Mutational analysis of a minibinder against a Marinococcus tRNA deaminase

The target is tRNA(adenine(34)) deaminase from Marinococcus, of a family that converts adenosine to inosine at the tRNA wobble position.

Target sequence: MDPIHRTIQLAEQNVERGGRPFACVIMKGDKLVAESTNQAAQTDDPTAHAEILAIREACQKEQTEHLTDCTIYILASPCPMCLGAIYYCSPENVVYVVSREEYEPFYRDDRKYFELDNFYEEYCKPMDERRLPVQKHFLQAGVDVYKQWNQKHGTKYAT

Starting 91-residue binder: LKEELEKFGRDILAFYQKESTNPSNVKWVEDLVENFFFAVERGDKLAIKQSLYSLEDELDILAKDNPDNEKAQEGRDKYKKLIKELLEKLQ

This is the structural model for those sequences.
């Protein structure tokens, strides 16, 4: 079975079991590295999206944060959370089947601070213009944590 | 329960390898079982459940693709019953 049809099949089966219509398949060439469905409603975990679960499984199995030789297959174009997670694991390619515009007439999961038809617009706003209230409380002690990191590792990056 | 899950993984893989006539489906199931063992090793209850559902679906495909293979039909029924029992223990 090819990864695209497998992704559709997984989502269909999750719906039959009362889950949300989302799935993710991660491939390394012809090897299935990980697959998952959305488990957010089943686990009361709003971060348990198919992409998040599959990325975590794949990275743990491959013992790396970088899936640079993998293709990530997803049923629907990712939400901002999942797109961010995808960037962090550096895949070779991402393939999705349906766009937000194609699925939104049939599926809504709007939240207090954004809707499916505008959630990327909300994420792109300056911090003080978002519907989500956010405050900064500066303390020098917070900066000192990063100075401690720098003293141990240098300034380049954490990888 | 861990030993039960490990035995199940070995048994279902051996069954599928014996009864399937499609090498690409065998490879896919080999990868699914590898992922199942990884989930069991970590004690990741959610990943174990998802793997069991994935394996259940492959049993249905095997039986559908081999309607005249009595052992494929019997194995599908046997292993789906075991999956149901394992899922209940994972509740």
């Amino acid at each position: 079975m090819d990864p695209i049809h497998r992704t559709i099949q997984l989502a269909e089966q999750n719906v039959e079991r009362g889950g949300r219509p989302f799935a993710c398949v991660i491939m390394k060439g012809d090897k299935l590295v990980a697959e998952s469905t959305n488990q957010a409603a089943q686990t009361d975990d709003p971060t348990a999206h198919a992409e998040i679960l599959a990325i975590r499984e794949a990275c743990q199995k491959e013992q790396t944060e970088h899936l640079t030789d993998c293709t990530i297959y997803i049923l629907a174009s990712p939400c901002p959370m999942c797109l961010g997670a995808i960037y962090y694991c550096s895949p070779e390619n991402v393939v999705y089947v349906v766009s937000r515009e194609e699925y939104e007439p049939f599926y809504r999961d709007d939240r207090k601070y954004f809707e499916l038809d505008n959630f990327y617009e909300e994420y792109c706003k300056p911090m003080d213009e978002r519907r989500l209230p956010v405050q900064k409380h500066f303390l020098q002690a917070g900066v000192d944590v990063y100075k401690q990191w720098n003293q141990k590792h240098g300034t380049k990056y954490a990888t | 329960l861990k030993e039960e899950l490990e035995k199940f993984g070995r048994d279902i893989l051996a069954f599928y390898q014996k009864e399937s006539t499609n090498p690409s489906n065998v490879k896919w199931v080999e990868d699914l079982v590898e992922n199942f063992f990884f989930a069991v090793e970590r004690g990741d209850k959610l990943a174990i459940k998802q793997s069991l559902y994935s394996l259940e679906d492959e049993l249905d495909i095997l039986a559908k693709d081999n309607p005249d293979n009595e052992k494929a039909q019997e194995g599908r029924d046997k292993y789906k019953k075991l999956i149901k029992e394992l899922l209940e223990k994972l509740q």

The site comprises the target's N-terminal helix (Arg6 to Arg17), a strand running from Lys31 to Thr37, and a helix carrying Leu53, Glu57, Gln60 and Lys61. The binder meets this largely polar surface with its second and third helices. All structures and binding effects described here are model predictions, and experiments might show otherwise. Each trial mutates the best design so far, called the template, and is compared with it.

1. Glu58Phe, in the binder's third helix, is predicted to stabilize the complex greatly. Glu58 forms a salt bridge with target Arg6, whereas Phe58 finds no steady partner in this model. Nearby, binder Ser24 and Trp28 reach target Met1 and binder Asp57 packs against Arg6, although Trp28 leaves target Met27 and Leu32. The benefit may therefore come from a better seating around the target's N-terminus. This variant becomes the template.

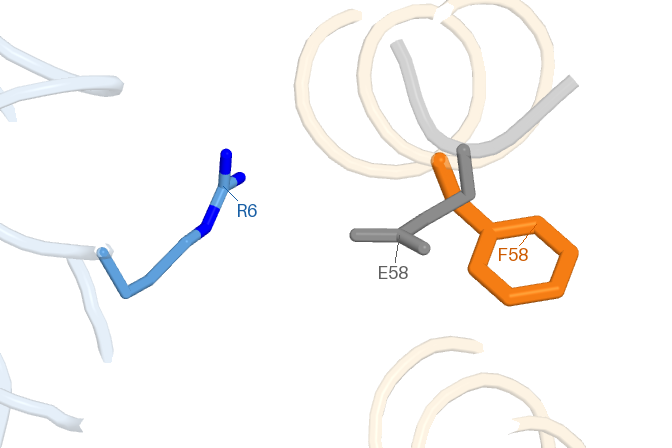
Glu58Phe beside target Arg6, with the old side chain in gray, the new one in orange and target residues in blue. Throughout, dashed lines are the polar contacts of just the one model drawn; the discussion ignores those that don't recur across predictions.

2. Arg42Leu, in the second helix, is predicted to be very damaging. The arginine pairs with target Glu57 and hydrogen-bonds to Gln60, while leucine only grazes Gln60. A short hydrocarbon side chain can offer neither charge nor hydrogen bond, which probably leaves this polar patch unsatisfied.

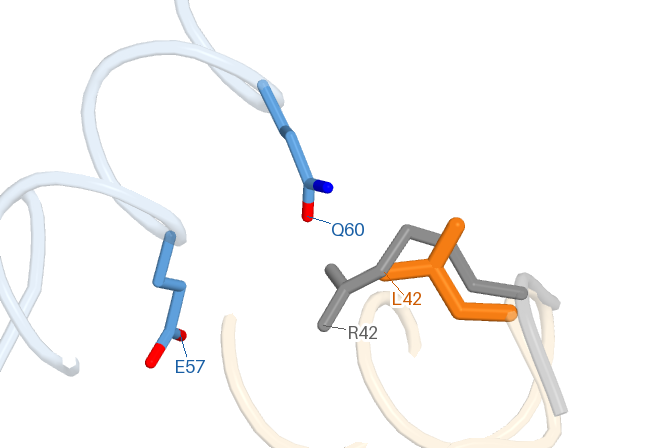
Arg42Leu with target Glu57 and Gln60.

3. Asn22Ser+Phe37Leu is predicted to destabilize the complex severely. Neither the loop position 22 nor the helical position 37 holds the target, before or after. Binder Ser24 loses target Met1 and binder Glu56 loses Arg17, so an indirect change in the binder's shape is possible, but the contacts do not explain the result.

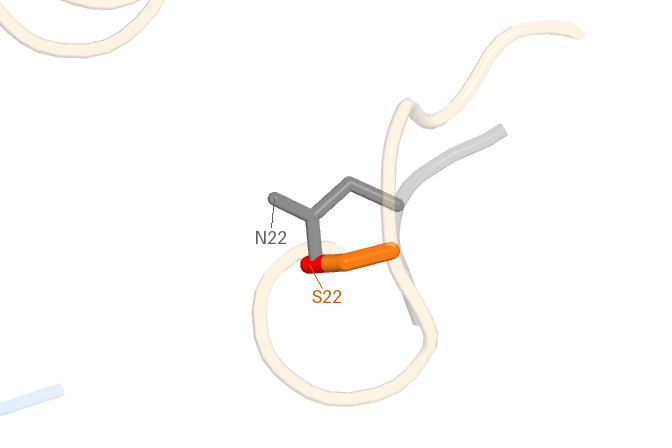
Asn22Ser, with no target residue close enough to be drawn.

4. For Glu34Asp+Tyr53Asp, a large destabilization is predicted. Binder Glu34 bridges target Lys31 and Lys61, and the shorter aspartate reaches only Lys61. In the third helix, Asp53 gives up the tyrosine's packing against target Arg17, despite having the complementary charge. Lost reach at either position could be responsible.

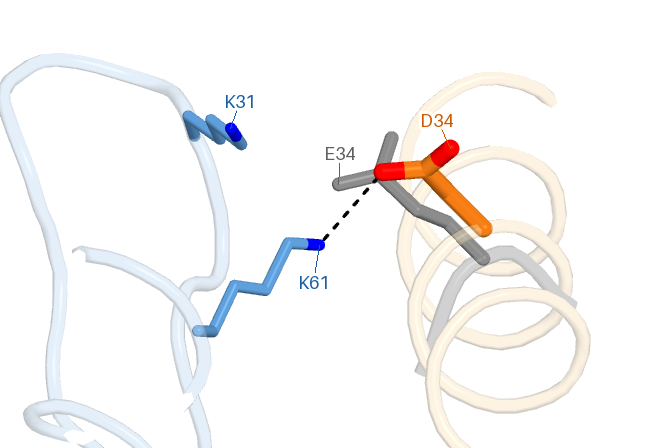
Glu34Asp with target Lys31 and Lys61.

5. Tyr53Asn alone is predicted to be strongly damaging. Asparagine still lies against target Arg17, but binder Gln50, a turn away, loses its packing on Ser36 and its bond to the Thr37 backbone. In this template, the ring may help to position the neighboring part of the helix.

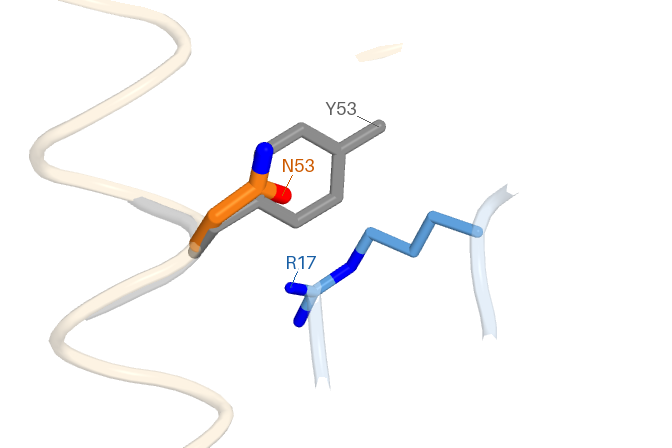
Tyr53Asn with target Arg17.

6. Gln17Arg+Ala47Arg is predicted to be tolerated, leaving the complex about as stable as before. Binder position 17, in the first helix, stays clear of the target. Where Ala47 hardly reaches target Glu57, Arg47 forms a salt bridge with it and bonds to the Leu53 backbone. Binder Arg42 loses its own bridge to Glu57, however, so one arginine may simply displace the other. The template is unchanged.

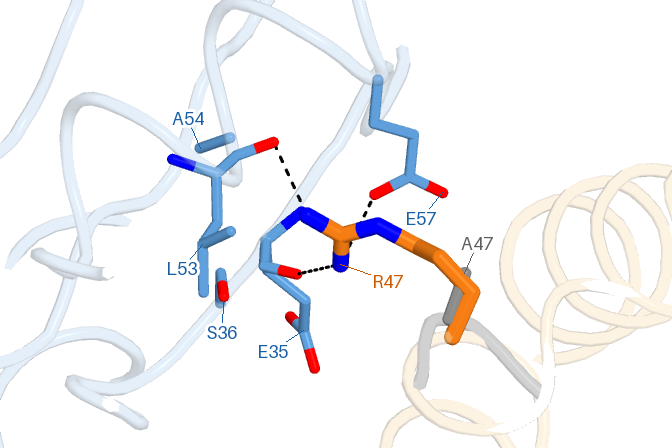
Ala47Arg among target Glu35, Ser36, Leu53, Ala54 and Glu57.

7. Ser54Tyr+Ile61Tyr is predicted to destabilize the complex markedly. Binder Ser54 hydrogen-bonds to target Glu35; Tyr54 instead packs against Leu10, Glu35 and Ser36 and bonds to the Thr37 backbone. Tyr61 engages Met1, where isoleucine only brushes Arg6 and Gln9. Meanwhile binder Ser24, Leu46 and Gln50 all lose contacts, suggesting that the added bulk pushes the binder out of its fit.

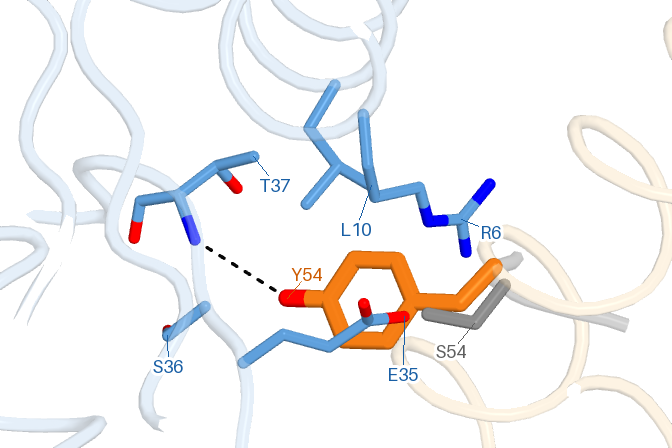
Ser54Tyr among target Arg6, Leu10, Glu35, Ser36 and Thr37.

8. Asp57Glu is predicted to be highly damaging, although it adds only a methylene group. In the template, binder Asp57 rests against target Gln13 and pairs with both Arg6 and Arg17. Glutamate keeps Arg6 and packs against Gln9 and Gln13, but loses Arg17. The shorter acid appears better placed to serve both arginines.

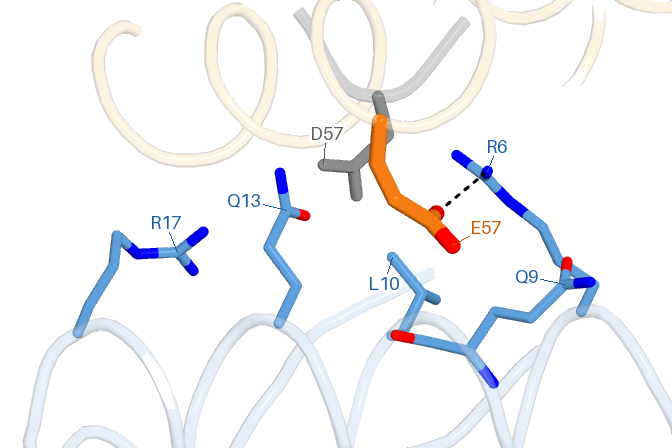
Asp57Glu with target Arg6, Gln9, Leu10, Gln13 and Arg17.

9. Lys27Tyr, early in the second helix, is predicted to destabilize the complex substantially. Lysine lies against target Asp30 and forms a salt bridge with it, while tyrosine makes no lasting contact. As the other contacts are unchanged, loss of this pairing with an acidic loop is the likely cause.

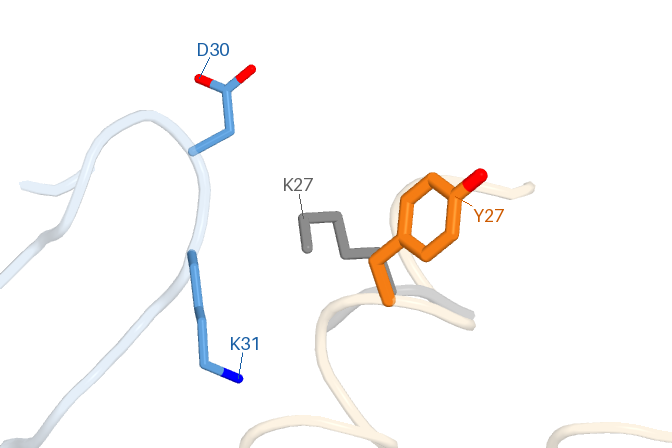
Lys27Tyr near target Asp30 and Lys31.

10. Gln50Leu+Asp57Gln is predicted to be severely damaging, and the binder can no longer be placed with confidence. Leucine cannot make the hydrogen bonds of Gln50 to target Ser36 and Thr37, and glutamine lacks the charge that Asp57 offers Arg6 and Arg17. Their separate effects are unknown.

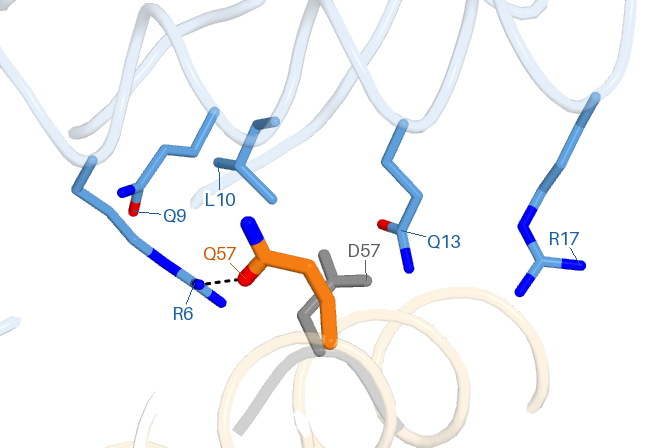
Asp57Gln near target Arg6, Gln13 and Arg17.

11. Ala47Arg+Lys78Tyr is predicted to be highly advantageous. Arg47 forms a salt bridge with target Glu57 and now bonds to Ser36 and the Glu35 backbone, tying helix to strand as alanine cannot. Binder Gln50 gives up some hydrogen bonds, while Asn25 gains target Met1 and Trp28 gains Asp2 and Pro3. Position 78, in the fourth helix, has no steady target contact with either residue. Since Ala47Arg brings no gain alongside Gln17Arg, the credit cannot go to arginine alone. Both mutations enter the template.

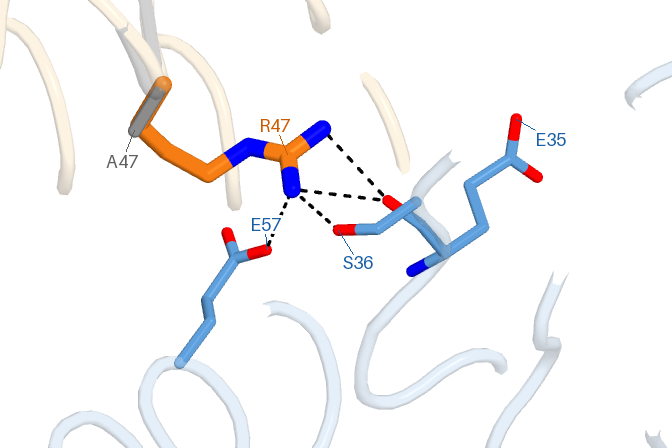
Ala47Arg with target Glu35, Ser36 and Glu57.

12. With Leu32Lys+Phe38Leu, the complex is predicted to be much less stable. Binder Lys32 keeps the leucine's packing on target Leu32 and Glu35 and adds a salt bridge to Glu35. Leu38 retains Lys61 but, unlike phenylalanine, does not cover Gln60, and binder Arg47 leaves the strand. The cost of confining a charge, or of losing the ring, may outweigh the new bridge.

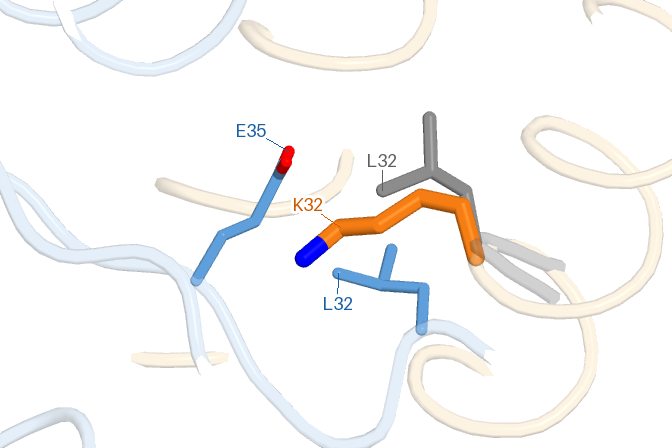
Leu32Lys with target Leu32 and Glu35.

13. Tyr53Phe+Asp57Leu is predicted to destabilize the complex. Phe53 preserves the packing against target Arg17. Leu57 spreads over Arg6, Gln9, Leu10 and Gln13, but cannot pair with either arginine. Hydrophobic contact seems an incomplete substitute for charge here, though the missing tyrosine hydroxyl may also matter.

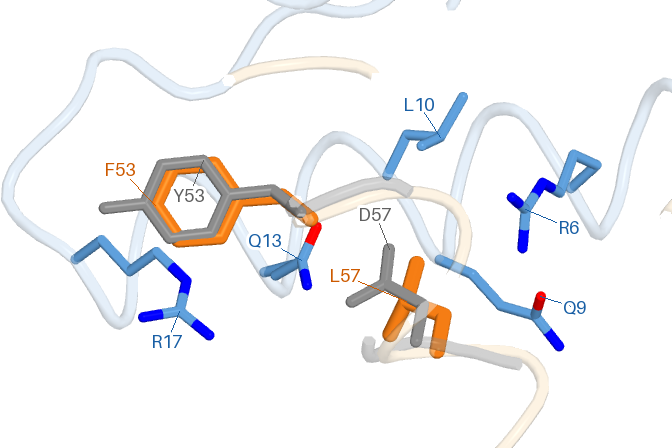
Tyr53Phe and Asp57Leu with target Arg6, Gln9, Leu10, Gln13 and Arg17.

14. Glu34Trp is predicted to be very damaging. The salt bridges to target Lys31 and Lys61 disappear, the indole finds no steady contact, and binder Asn25 and Trp28 lose contacts at the target's N-terminus. This single mutation supports the inference that the lysines call for an acidic partner.

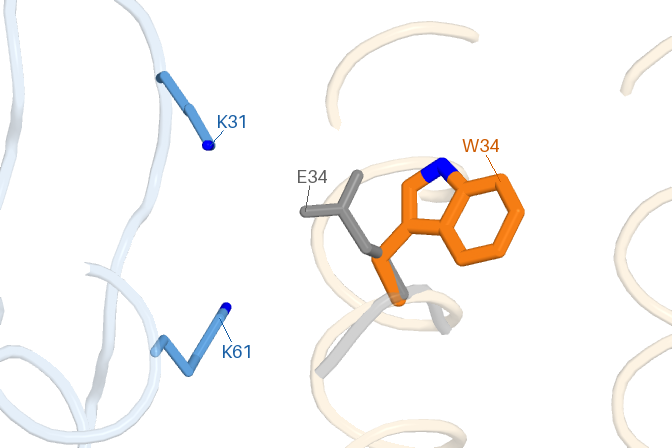
Glu34Trp with target Lys31 and Lys61.

15. Gln50Ile+Tyr53Asn is predicted to be tolerated, with no clear change in stability. Ile50 keeps only the packing on target Gln39, losing Ser36 and Thr37. Asn53 lies against Arg17 and adds a hydrogen bond to it through the binder backbone. The contrast with trial 5 suggests that context matters: Gln50 may be less needed once Arg47 holds the strand, or isoleucine may compensate. The template is retained.

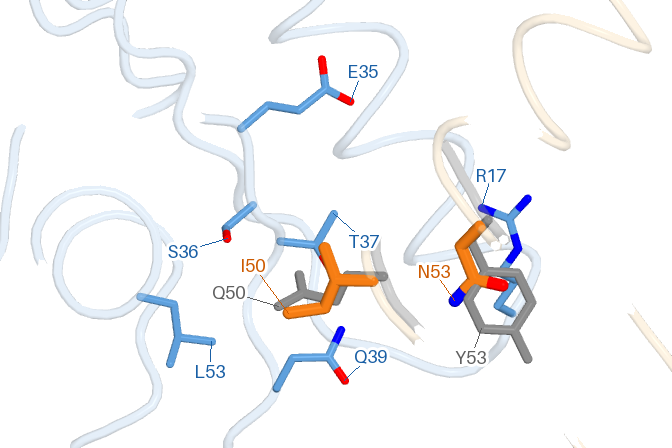
Gln50Ile and Tyr53Asn near target Arg17, Ser36, Thr37 and Gln39.

16. Arg47His is predicted to destabilize the complex considerably. Histidine still touches target Glu57, but the salt bridge and the bonds to Ser36 and the Glu35 backbone are gone, as are some contacts at the N-terminus. Being shorter and mostly neutral, it probably cannot span helix and strand as arginine does.

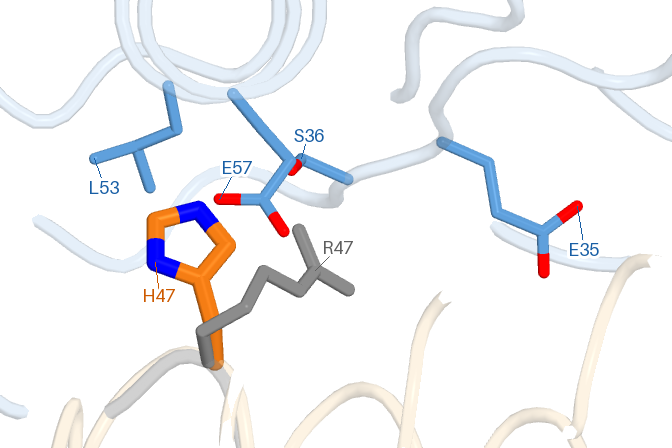
Arg47His with target Glu35, Ser36, Leu53 and Glu57.

17. Glu34Arg+Glu56Asp is predicted to be gravely damaging, with no reliable binding arrangement found. Arg34 would present a positive charge to target Lys31 and Lys61, and Asp56 shortens the acid that pairs with Arg17. Repulsion is plausible given the other results at position 34, but it is not isolated here.

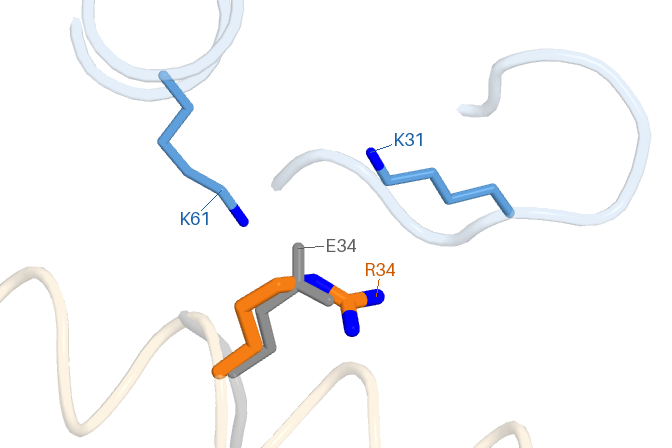
Glu34Arg near target Lys31 and Lys61.

18. Leu32Phe+Asn35Tyr is predicted to destabilize the complex greatly, and the binder's placement is again uncertain. In the template, binder Leu32 fits against target Leu32 and Glu35, while Asn35 bonds to the Val33 backbone and Lys61. Aromatic rings may be too large for this close approach to the strand.

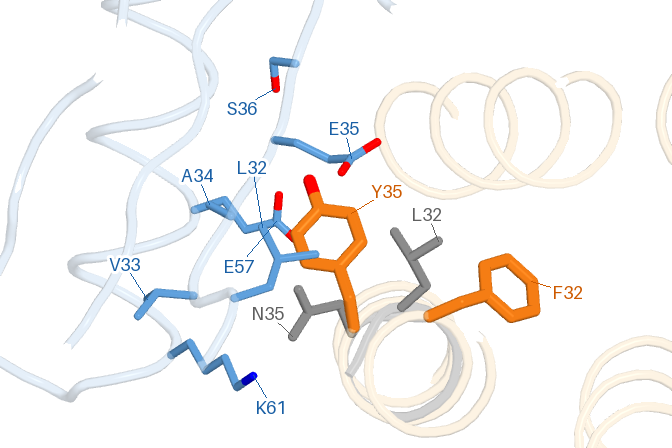
Leu32Phe and Asn35Tyr, laid onto the template's pose, near target Leu32, Val33, Glu35 and Lys61.

The best design is that of trial 11, carrying Ala47Arg+Glu58Phe+Lys78Tyr. Its complex is predicted to be far more stable than the starting one, with a confidently modelled interface in which Phe58 now packs against target Met1 and Arg6.

Final binder sequence: LKEELEKFGRDILAFYQKESTNPSNVKWVEDLVENFFFAVERGDKLRIKQSLYSLEDFLDILAKDNPDNEKAQEGRDYYKKLIKELLEKLQ

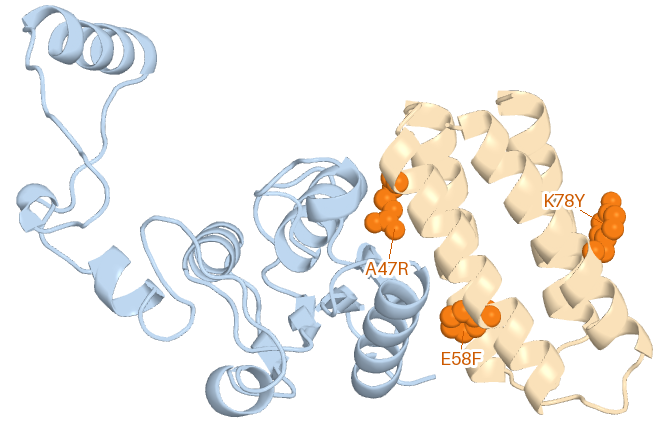
The final complex, with the target in pale blue, the binder in pale orange and side chains that differ from the start as orange spheres.

Against this target, the predictions favor complementary charges of the right length. On the binder, these are Glu34 between target Lys31 and Lys61, Asp57 between Arg6 and Arg17, Lys27 beside Asp30, and arginine facing Glu57, first from position 42 and, in the final design, from position 47. Phenylalanine is preferred to glutamate at binder position 58, where it joins Trp28 around the target's N-terminus. Compact Leu32, Asn35 and Ser54 along the strand, and Phe38 over target Gln60 and Lys61, appear worth keeping, although they are changed only in pairs. Binder positions 50 and 53 allow some variation, depending on context.

The predictions disfavor removing or resizing the paired charges and crowding the strand with aromatic rings. Additional contacts are not enough in themselves, since several variants gain them and are still predicted to form less stable complexes.